Our target was the GNAT-family N-acetylglutamate synthase from Thermoactinomycetaceae.

Target sequence: MVIVRRAKPEDQGEIERLLREASLDDDGVDKHLEHFFVVEIPPADDETAQMVGAAGMEIYESCALLRSLVVARASWNGEVSWKLMQILLSYAEHLDLEEVYLFANGASPWLQEIGFESVSFDQLPDEIQELPHVDQLKDKGSPLVFRRESCLYH

Starting binder: SREEVERSIEELKELLDRIIEEASSLEKPKTYRFEIDVSGASDEELKKLFLRLGYIYVKYWEKFEEKYGSDRDLAFDDELEDGKIKIYILVR

Modelled complex:
Amino acid sequence: MVIVRRAKPEDQGEIERLLREASLDDDGVDKHLEHFFVVEIPPADDETAQMVGAAGMEIYESCALLRSLVVARASWNGEVSWKLMQILLSYAEHLDLEEVYLFANGASPWLQEIGFESVSFDQLPDEIQELPHVDQLKDKGSPLVFRRESCLYH
Amino acid sequence: SREEVERSIEELKELLDRIIEEASSLEKPKTYRFEIDVSGASDEELKKLFLRLGYIYVKYWEKFEEKYGSDRDLAFDDELEDGKIKIYILVR
């Protein structure tokens, strides 16, 4: 059984560790931690809970940039990624966001099935284009957008 | 049926309201279980229902945090098995 919960301040170090193990940028986690979610295996007996996934978003006015979607290698089966993505999109709807952006390497069929579509970098909000780490994002993938009214869930 | 699913959603919300009230006196972690009968639902209907459940989880995380801050934790898992969505709610 895995459980999903909101990230707490004490989770910052473990989230950053997962990101580093996945060779992902761990900068800015502290600034956006309130918009992060984690997936855990609940502890057995007196053991510490094991974090097996994390994801969050940076919010800019009416839109967000999804960042740091990471799943521990032992849990690579798609289910944890799907749970995190569904929660993030539900969270964006709860916050009344109009658009959710991410950068992905290669067109993933599951992202397209969810409702993400390709956009050019020039179509991104200025706030995202001007991020200090934007060159790292462009190196790792191409921008995709999920628009509130284009969801297959409507 | 669609009417049964809607009733189950309202019962889930009533349970979550009770969990939020009850958590103030909780001395050790407690797991609650809930089921929604979705026999006969199409794949499209199930996808919409899971998104709807995600919205409920986010709304109740907000309510829970408003009352308990970081002092307590609310966590969810769900799975589809044998025509039922099984929901696990952990409070600690």

None of these binders was made or tested in a lab; every structure and every effect on binding is a prediction.

## Trial 1

We begin with two mutations in the binder's second strand, phenylalanine 76 to valine and aspartate 77 to glutamate. Predicted affinity declined from the starting design. Position 76 kept its backbone hydrogen bond to the target's Val4, and position 77 kept its salt bridge to the target's Lys83, so the contacts left the decline unexplained.

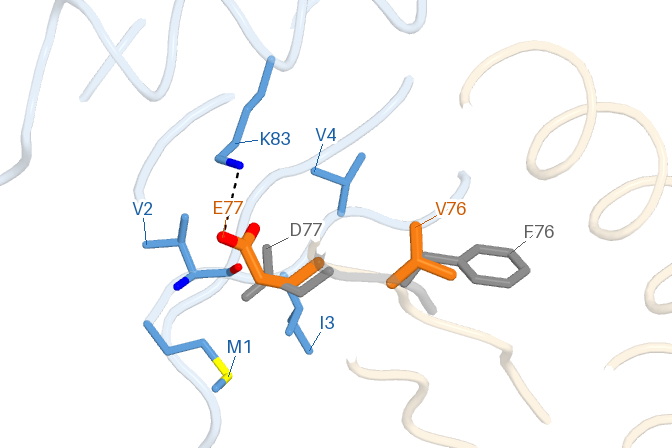
Phenylalanine 76 to valine and aspartate 77 to glutamate beside target Met1 to Val4 and Lys83, with old side chains gray, new ones orange and target residues blue. The close-ups each come from a single predicted structure, whose polar contacts are dashed; some don't hold up in repeat predictions, and the text doesn't count them.

## Trial 2

When we changed tryptophan 61 to methionine and aspartate 73 to lysine, predicted binding went down sharply. From the binder's second helix, Trp61 had lain against the target's Val4, Arg5, Arg6, Phe37 and Ile87; methionine missed Ile87. On the second strand, lysine replaced a salt bridge to the target's Arg5 with a like charge. Either change could have hurt.

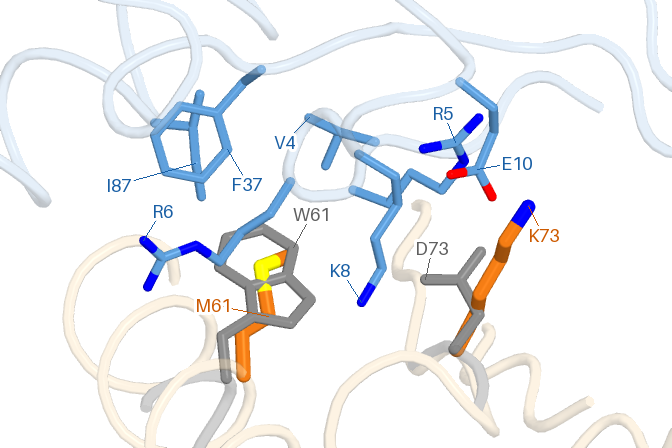
Tryptophan 61 to methionine and aspartate 73 to lysine, with target Val4, Arg5, Arg6, Lys8, Phe37 and Ile87.

## Trial 3

Leucine 51 to arginine with glutamate 65 to glutamine, both in the second helix, probably made little difference to modelled binding. Arg51 added a salt bridge to the target's Glu93, while position 65 traded its salt bridge to the target's Arg6 for a hydrogen bond. Gain and loss may have cancelled, and we kept the starting design.

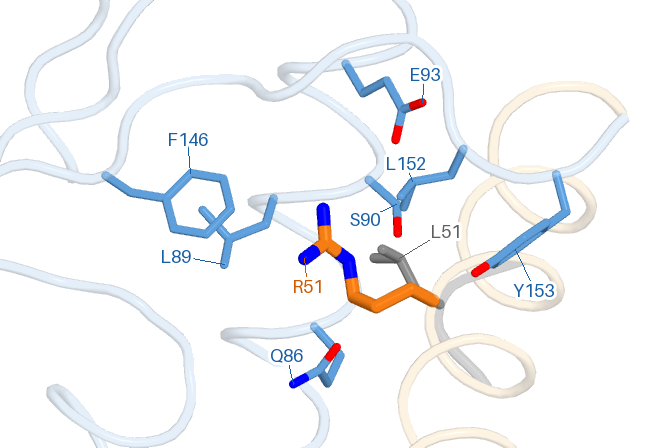
Leucine 51 to arginine, with target Leu89, Ser90 and Glu93.

## Trial 4

In the variant with alanine 75 to valine and phenylalanine 76 to methionine, the binder's predicted hold was far weaker. These strand positions had rested on the target's Ile3 and hydrogen-bonded to its Val4. Now the binder could not be placed reliably, so there were no new contacts to interpret.

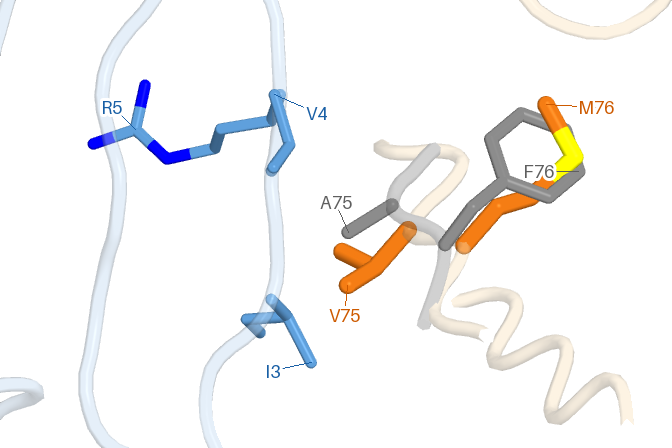
Alanine 75 to valine and phenylalanine 76 to methionine, with target Ile3, Val4 and Arg5.

## Trial 5

The binder with serine 70 to alanine and aspartate 77 to glutamate was a weaker predicted hit than the start. Loop position 70 only grazed the target's Lys8 either way. Glu77 preserved the salt bridge to the target's Lys83 but came near its Glu79, where repulsion may have contributed.

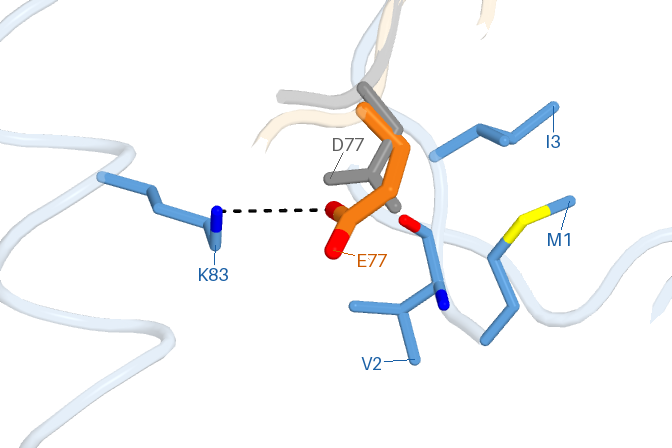
Aspartate 77 to glutamate, with target Met1, Val2, Ile3 and Lys83.

## Trial 6

Applied to the starting design, aspartate 73 to glutamate and leucine 74 to isoleucine disfavored predicted binding. The longer acid bridged to the target's Lys8 as well as Arg5, but also approached its Glu40, perhaps offsetting the gain. Next door on the strand, position 74 remained at the fringe of the interface.

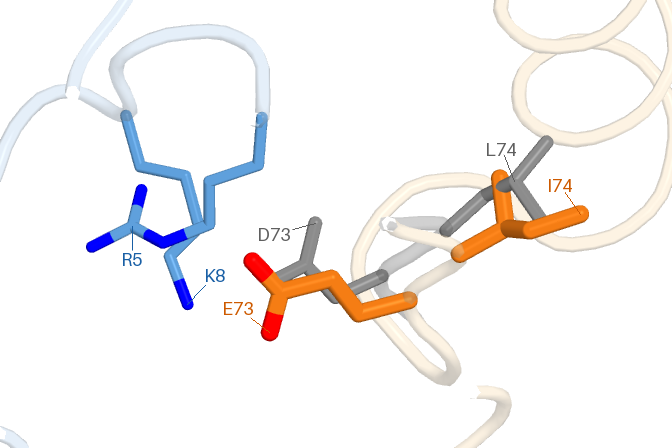
Aspartate 73 to glutamate and leucine 74 to isoleucine, with target Arg5 and Lys8.

## Trial 7

For leucine 51 to tyrosine with aspartate 78 to glutamate, predicted affinity improved on the start. Position 51 kept its backbone hydrogen bond to the target's Ser90, and the new ring settled against Trp82, Leu89, Leu152 and Tyr153, a largely hydrophobic patch. On the strand, position 78 swapped a backbone hydrogen bond with the target's Lys83 for a hydrogen bond to Gln86. Either could have helped, and both went forward as the best design so far.

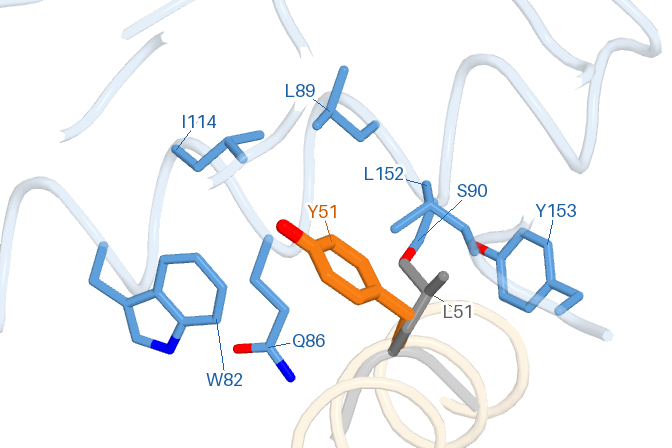
Leucine 51 to tyrosine, with target Trp82, Leu89, Ser90, Leu152 and Tyr153.

## Trial 8

When we changed arginine 72 to glutamate, computed binding fell steeply. This loop residue went from brushing the target's Lys8 to lying against it, which you might expect to suit an acid. But the binder's Glu65 lost its salt bridge to the target's Arg6, and the binder's Asp71 formed one instead. The charge reversal may have rearranged this edge of the interface.

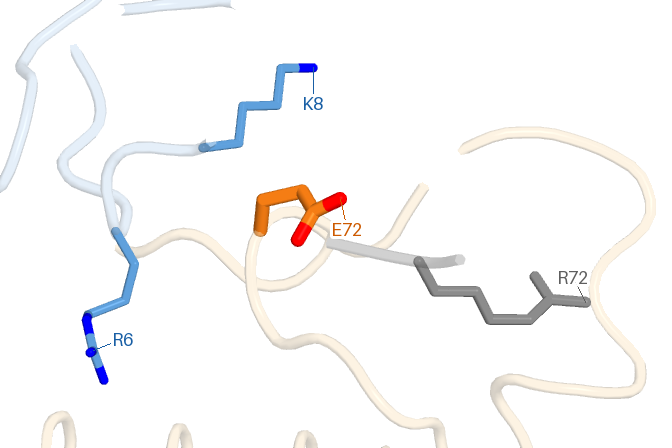
Arginine 72 to glutamate, with target Arg6 and Lys8 and the old binder laid onto the new pose.

## Trial 9

Tyrosine 51 to arginine with phenylalanine 76 to tyrosine probably impaired binding badly, according to the prediction. Arg51 hydrogen-bonded to the target's Gln86 and touched Leu89 and Phe146, but left Trp82, Leu152 and Tyr153. Tyr76 kept the backbone bond, yet the binder's Trp61 slipped off the target's Val4 and Arg5. Since Arg51 had been tolerated in trial 3, the change at 76 was a plausible suspect.

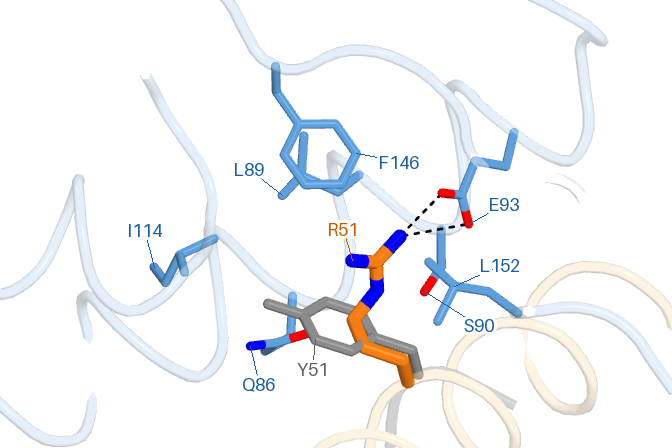
Tyrosine 51 to arginine, with target Gln86, Leu89, Phe146 and Leu152.

## Trial 10

In the valine 58 to histidine variant, the binder's modelled hold was stronger. From the second helix, valine had touched the target's Ser90, Tyr91 and His94. Histidine also reached Phe37 and Ile87, and hydrogen-bonded to Ser90 and the backbones of Ile87 and Tyr91. A ring able both to pack and to hydrogen-bond apparently suited this partly polar surface, even though binder residues 51 and 62 gave up hydrogen bonds. This became the best design so far.

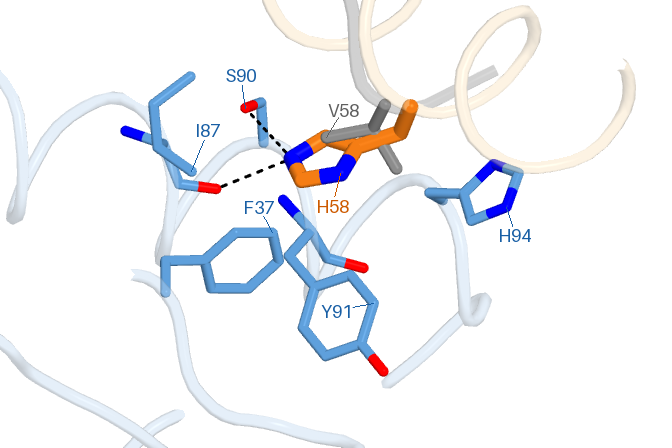
Valine 58 to histidine, with target Phe37, Ile87, Ser90, Tyr91 and His94.

## Trial 11

The binder with lysine 48 to glutamine and tryptophan 61 to phenylalanine was a much weaker predicted hit than the best design so far. Gln48, in the second helix, moved closer against the target's Leu152. Phe61 still met the target's Arg5, Arg6 and Phe37 but lost Val4 and Ile87, suggesting that its smaller ring could not span the site.

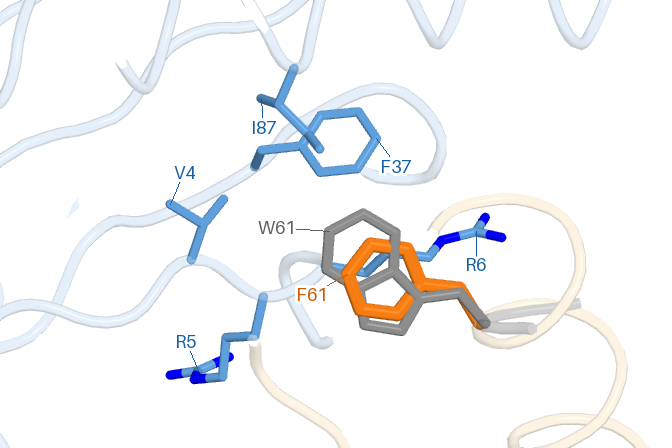
Tryptophan 61 to phenylalanine, with target Val4, Arg5, Arg6, Phe37 and Ile87.

## Trial 12

Applied to the best design so far, arginine 72 to methionine and phenylalanine 76 to isoleucine disfavored computed binding. Position 72 still just skimmed the target's Lys8, and position 76 retained its backbone bond to the target's Val4. The contacts offered no clear reason.

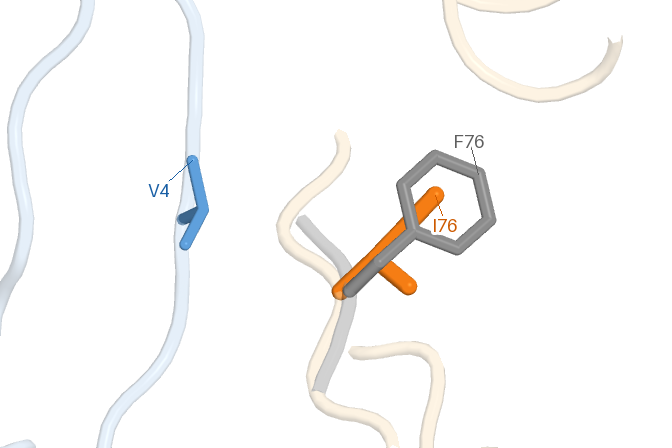
Phenylalanine 76 to isoleucine, with target Val4.

## Trial 13

For leucine 74 to methionine with aspartate 77 to valine, predicted affinity declined from the best design so far. Position 74 stayed peripheral. Val77 lost touch with the target's Val2 and could not bridge to its Lys83, though the binder's Glu78 took over that pairing. The binder's Trp61 also left the target's Ile87, so looser packing may have mattered.

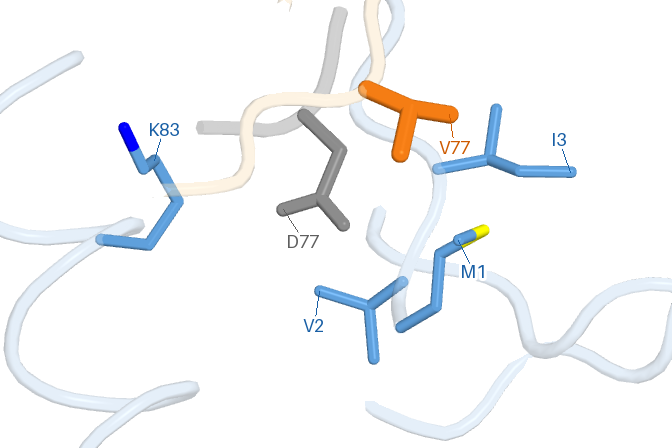
Aspartate 77 to valine, with target Met1, Val2, Ile3 and Lys83.

## Trial 14

When we changed tyrosine 51 to leucine and alanine 75 to glycine, predicted binding went up. Position 51, back to its original residue, kept the target's Leu89 and let go of Leu152. Glycine only grazed the target's Ile3, where alanine had rested, while the binder's Leu90 gained contact with Ile3 and its Asp73 packed against the target's Arg5. Removing a methyl group may have let the strands settle together, but neither mutation was tried alone. Both were carried forward.

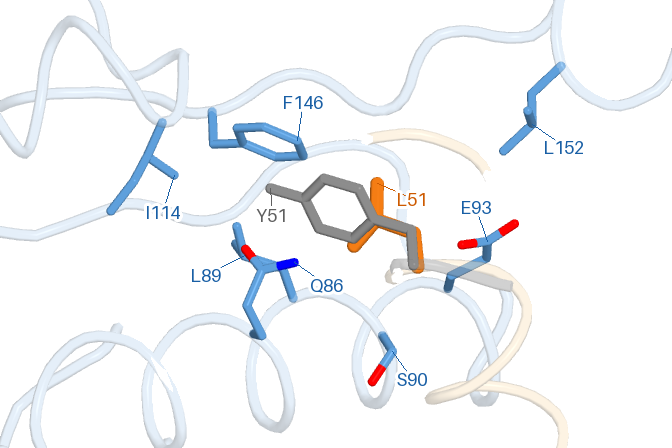
Tyrosine 51 to leucine, with target Leu89, Ser90 and Leu152.

## Trial 15

Glutamate 62 to aspartate probably made no real difference to modelled binding. In the second helix, glutamate had hardly reached the target's His94; aspartate hydrogen-bonded to it and formed a salt bridge with Arg6. However, the binder's Glu65 and Asp73 lost packing against the target's Arg6 and Arg5, respectively, perhaps evening things out. We kept glutamate.

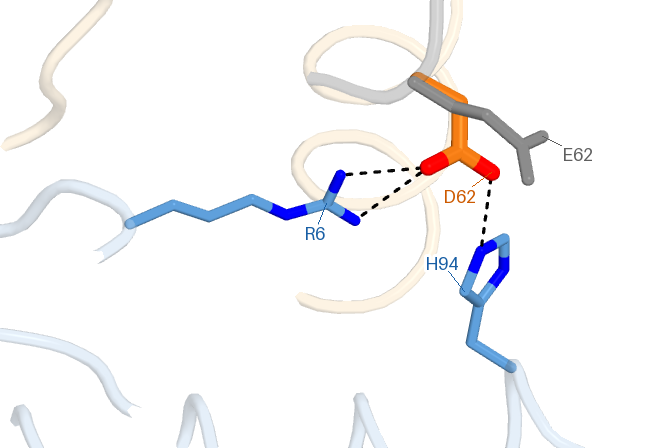
Glutamate 62 to aspartate, with target Arg6 and His94.

## Trial 16

In the tryptophan 61 to leucine variant, the binder's predicted hold was far weaker. Leucine reached only the target's Arg6, abandoning Val4, Arg5, Phe37 and Ile87, and the binder's His58 lost its hydrogen bond to the target's Ser90. With no second mutation involved, this was our clearest evidence that the broad indole ring anchored the interface.

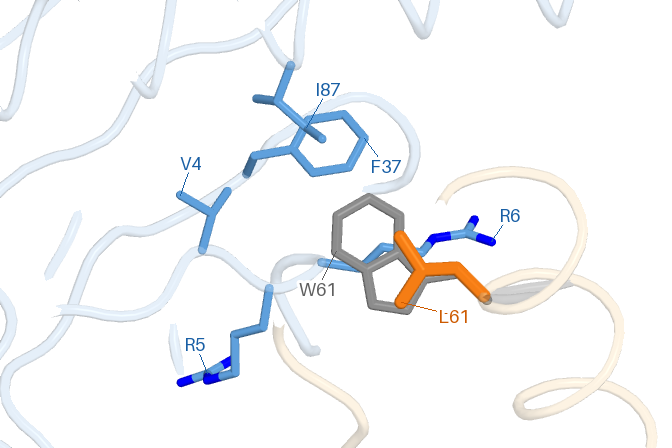
Tryptophan 61 to leucine, with target Val4, Arg5, Arg6, Phe37 and Ile87.

## Trial 17

The binder with tryptophan 61 to leucine and tyrosine 88 to lysine was a much weaker predicted hit than the best design so far. On the third strand, Lys88 touched the target's Met1 as tyrosine had. Leu61 again met only the target's Arg6, which seemed enough to explain the drop.

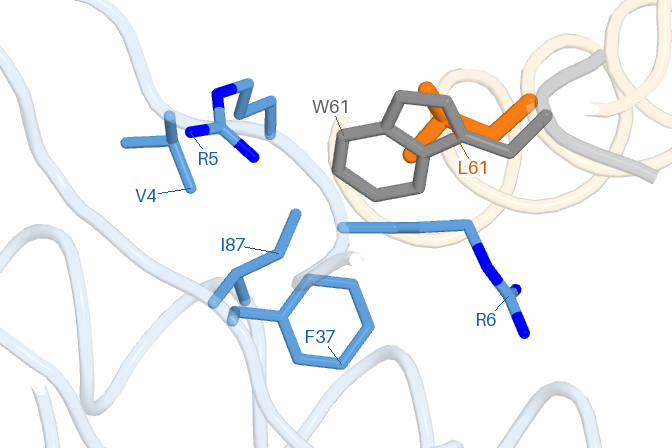
Tryptophan 61 to leucine in the Lys88 variant, with target Val4, Arg5, Arg6, Phe37 and Ile87.

## Trial 18

Applied to the best design so far, tyrosine 57 to tryptophan and tryptophan 61 to leucine disfavored predicted binding. Tyr57 had brushed the target's Ile87, but tryptophan, one helical turn from position 61, found no lasting contact. Leu61 was again confined to the target's Arg6. The binder's Phe76 now touched the target's Ile87, possibly explaining why the loss was milder than with leucine alone.

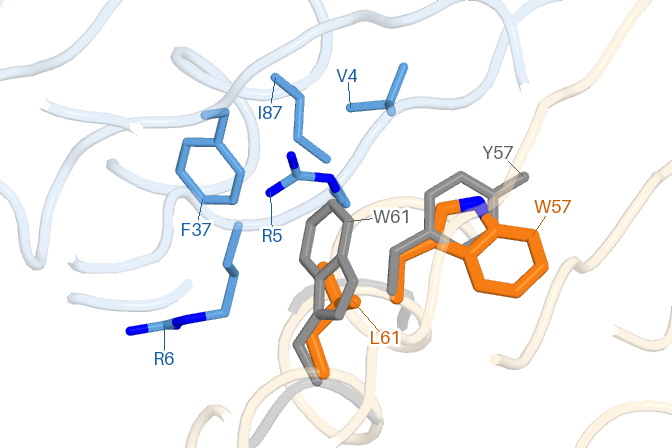
Tyrosine 57 to tryptophan and tryptophan 61 to leucine, with target Val4, Arg5, Arg6, Phe37 and Ile87.

## The resulting design

The best design overall came from trial 14. It carried valine 58 to histidine, alanine 75 to glycine and aspartate 78 to glutamate, and was predicted to bind far better than the start, with a confidently modelled interface.

Final binder: SREEVERSIEELKELLDRIIEEASSLEKPKTYRFEIDVSGASDEELKKLFLRLGYIYHKYWEKFEEKYGSDRDLGFDEELEDGKIKIYILVR

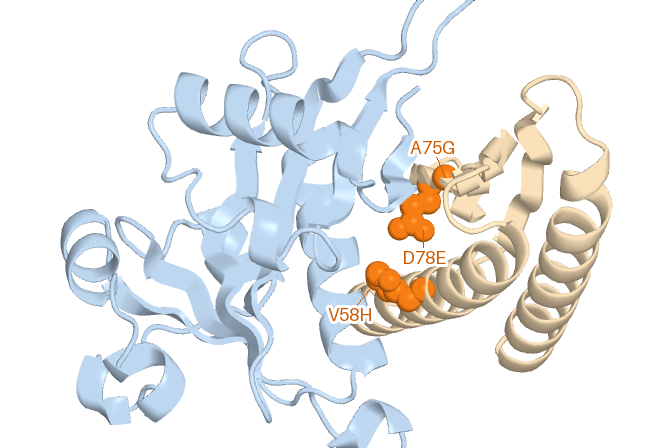
The whole final complex, with the target pale blue, the binder pale orange and side chains that differ from the start as orange spheres.

So what did this target want? The predictions favored two rings on the binder's second helix: tryptophan at 61, spanning the target's Val4 to Arg6, Phe37 and Ile87, and histidine at 58, packing and hydrogen-bonding around the target's Ser90 and Tyr91. At binder position 51, near the target's Leu89, both leucine and tyrosine featured in improved designs.

The predictions also favored a binder strand hydrogen-bonded to the target's Val4 backbone, with glycine at 75, phenylalanine at 76 and glutamate at 78. Acids at binder positions 65, 73 and 77 faced the target's Arg6, Lys8 and Lys83. These preferences were less certain, because those positions only ever changed alongside another.

What the predictions argued against most clearly was a smaller side chain at 61 or glutamate in place of Arg72. Every variant that replaced the binder's Asp73, Phe76 or Asp77 also fared worse, and an extra salt bridge was no guarantee of better predicted binding.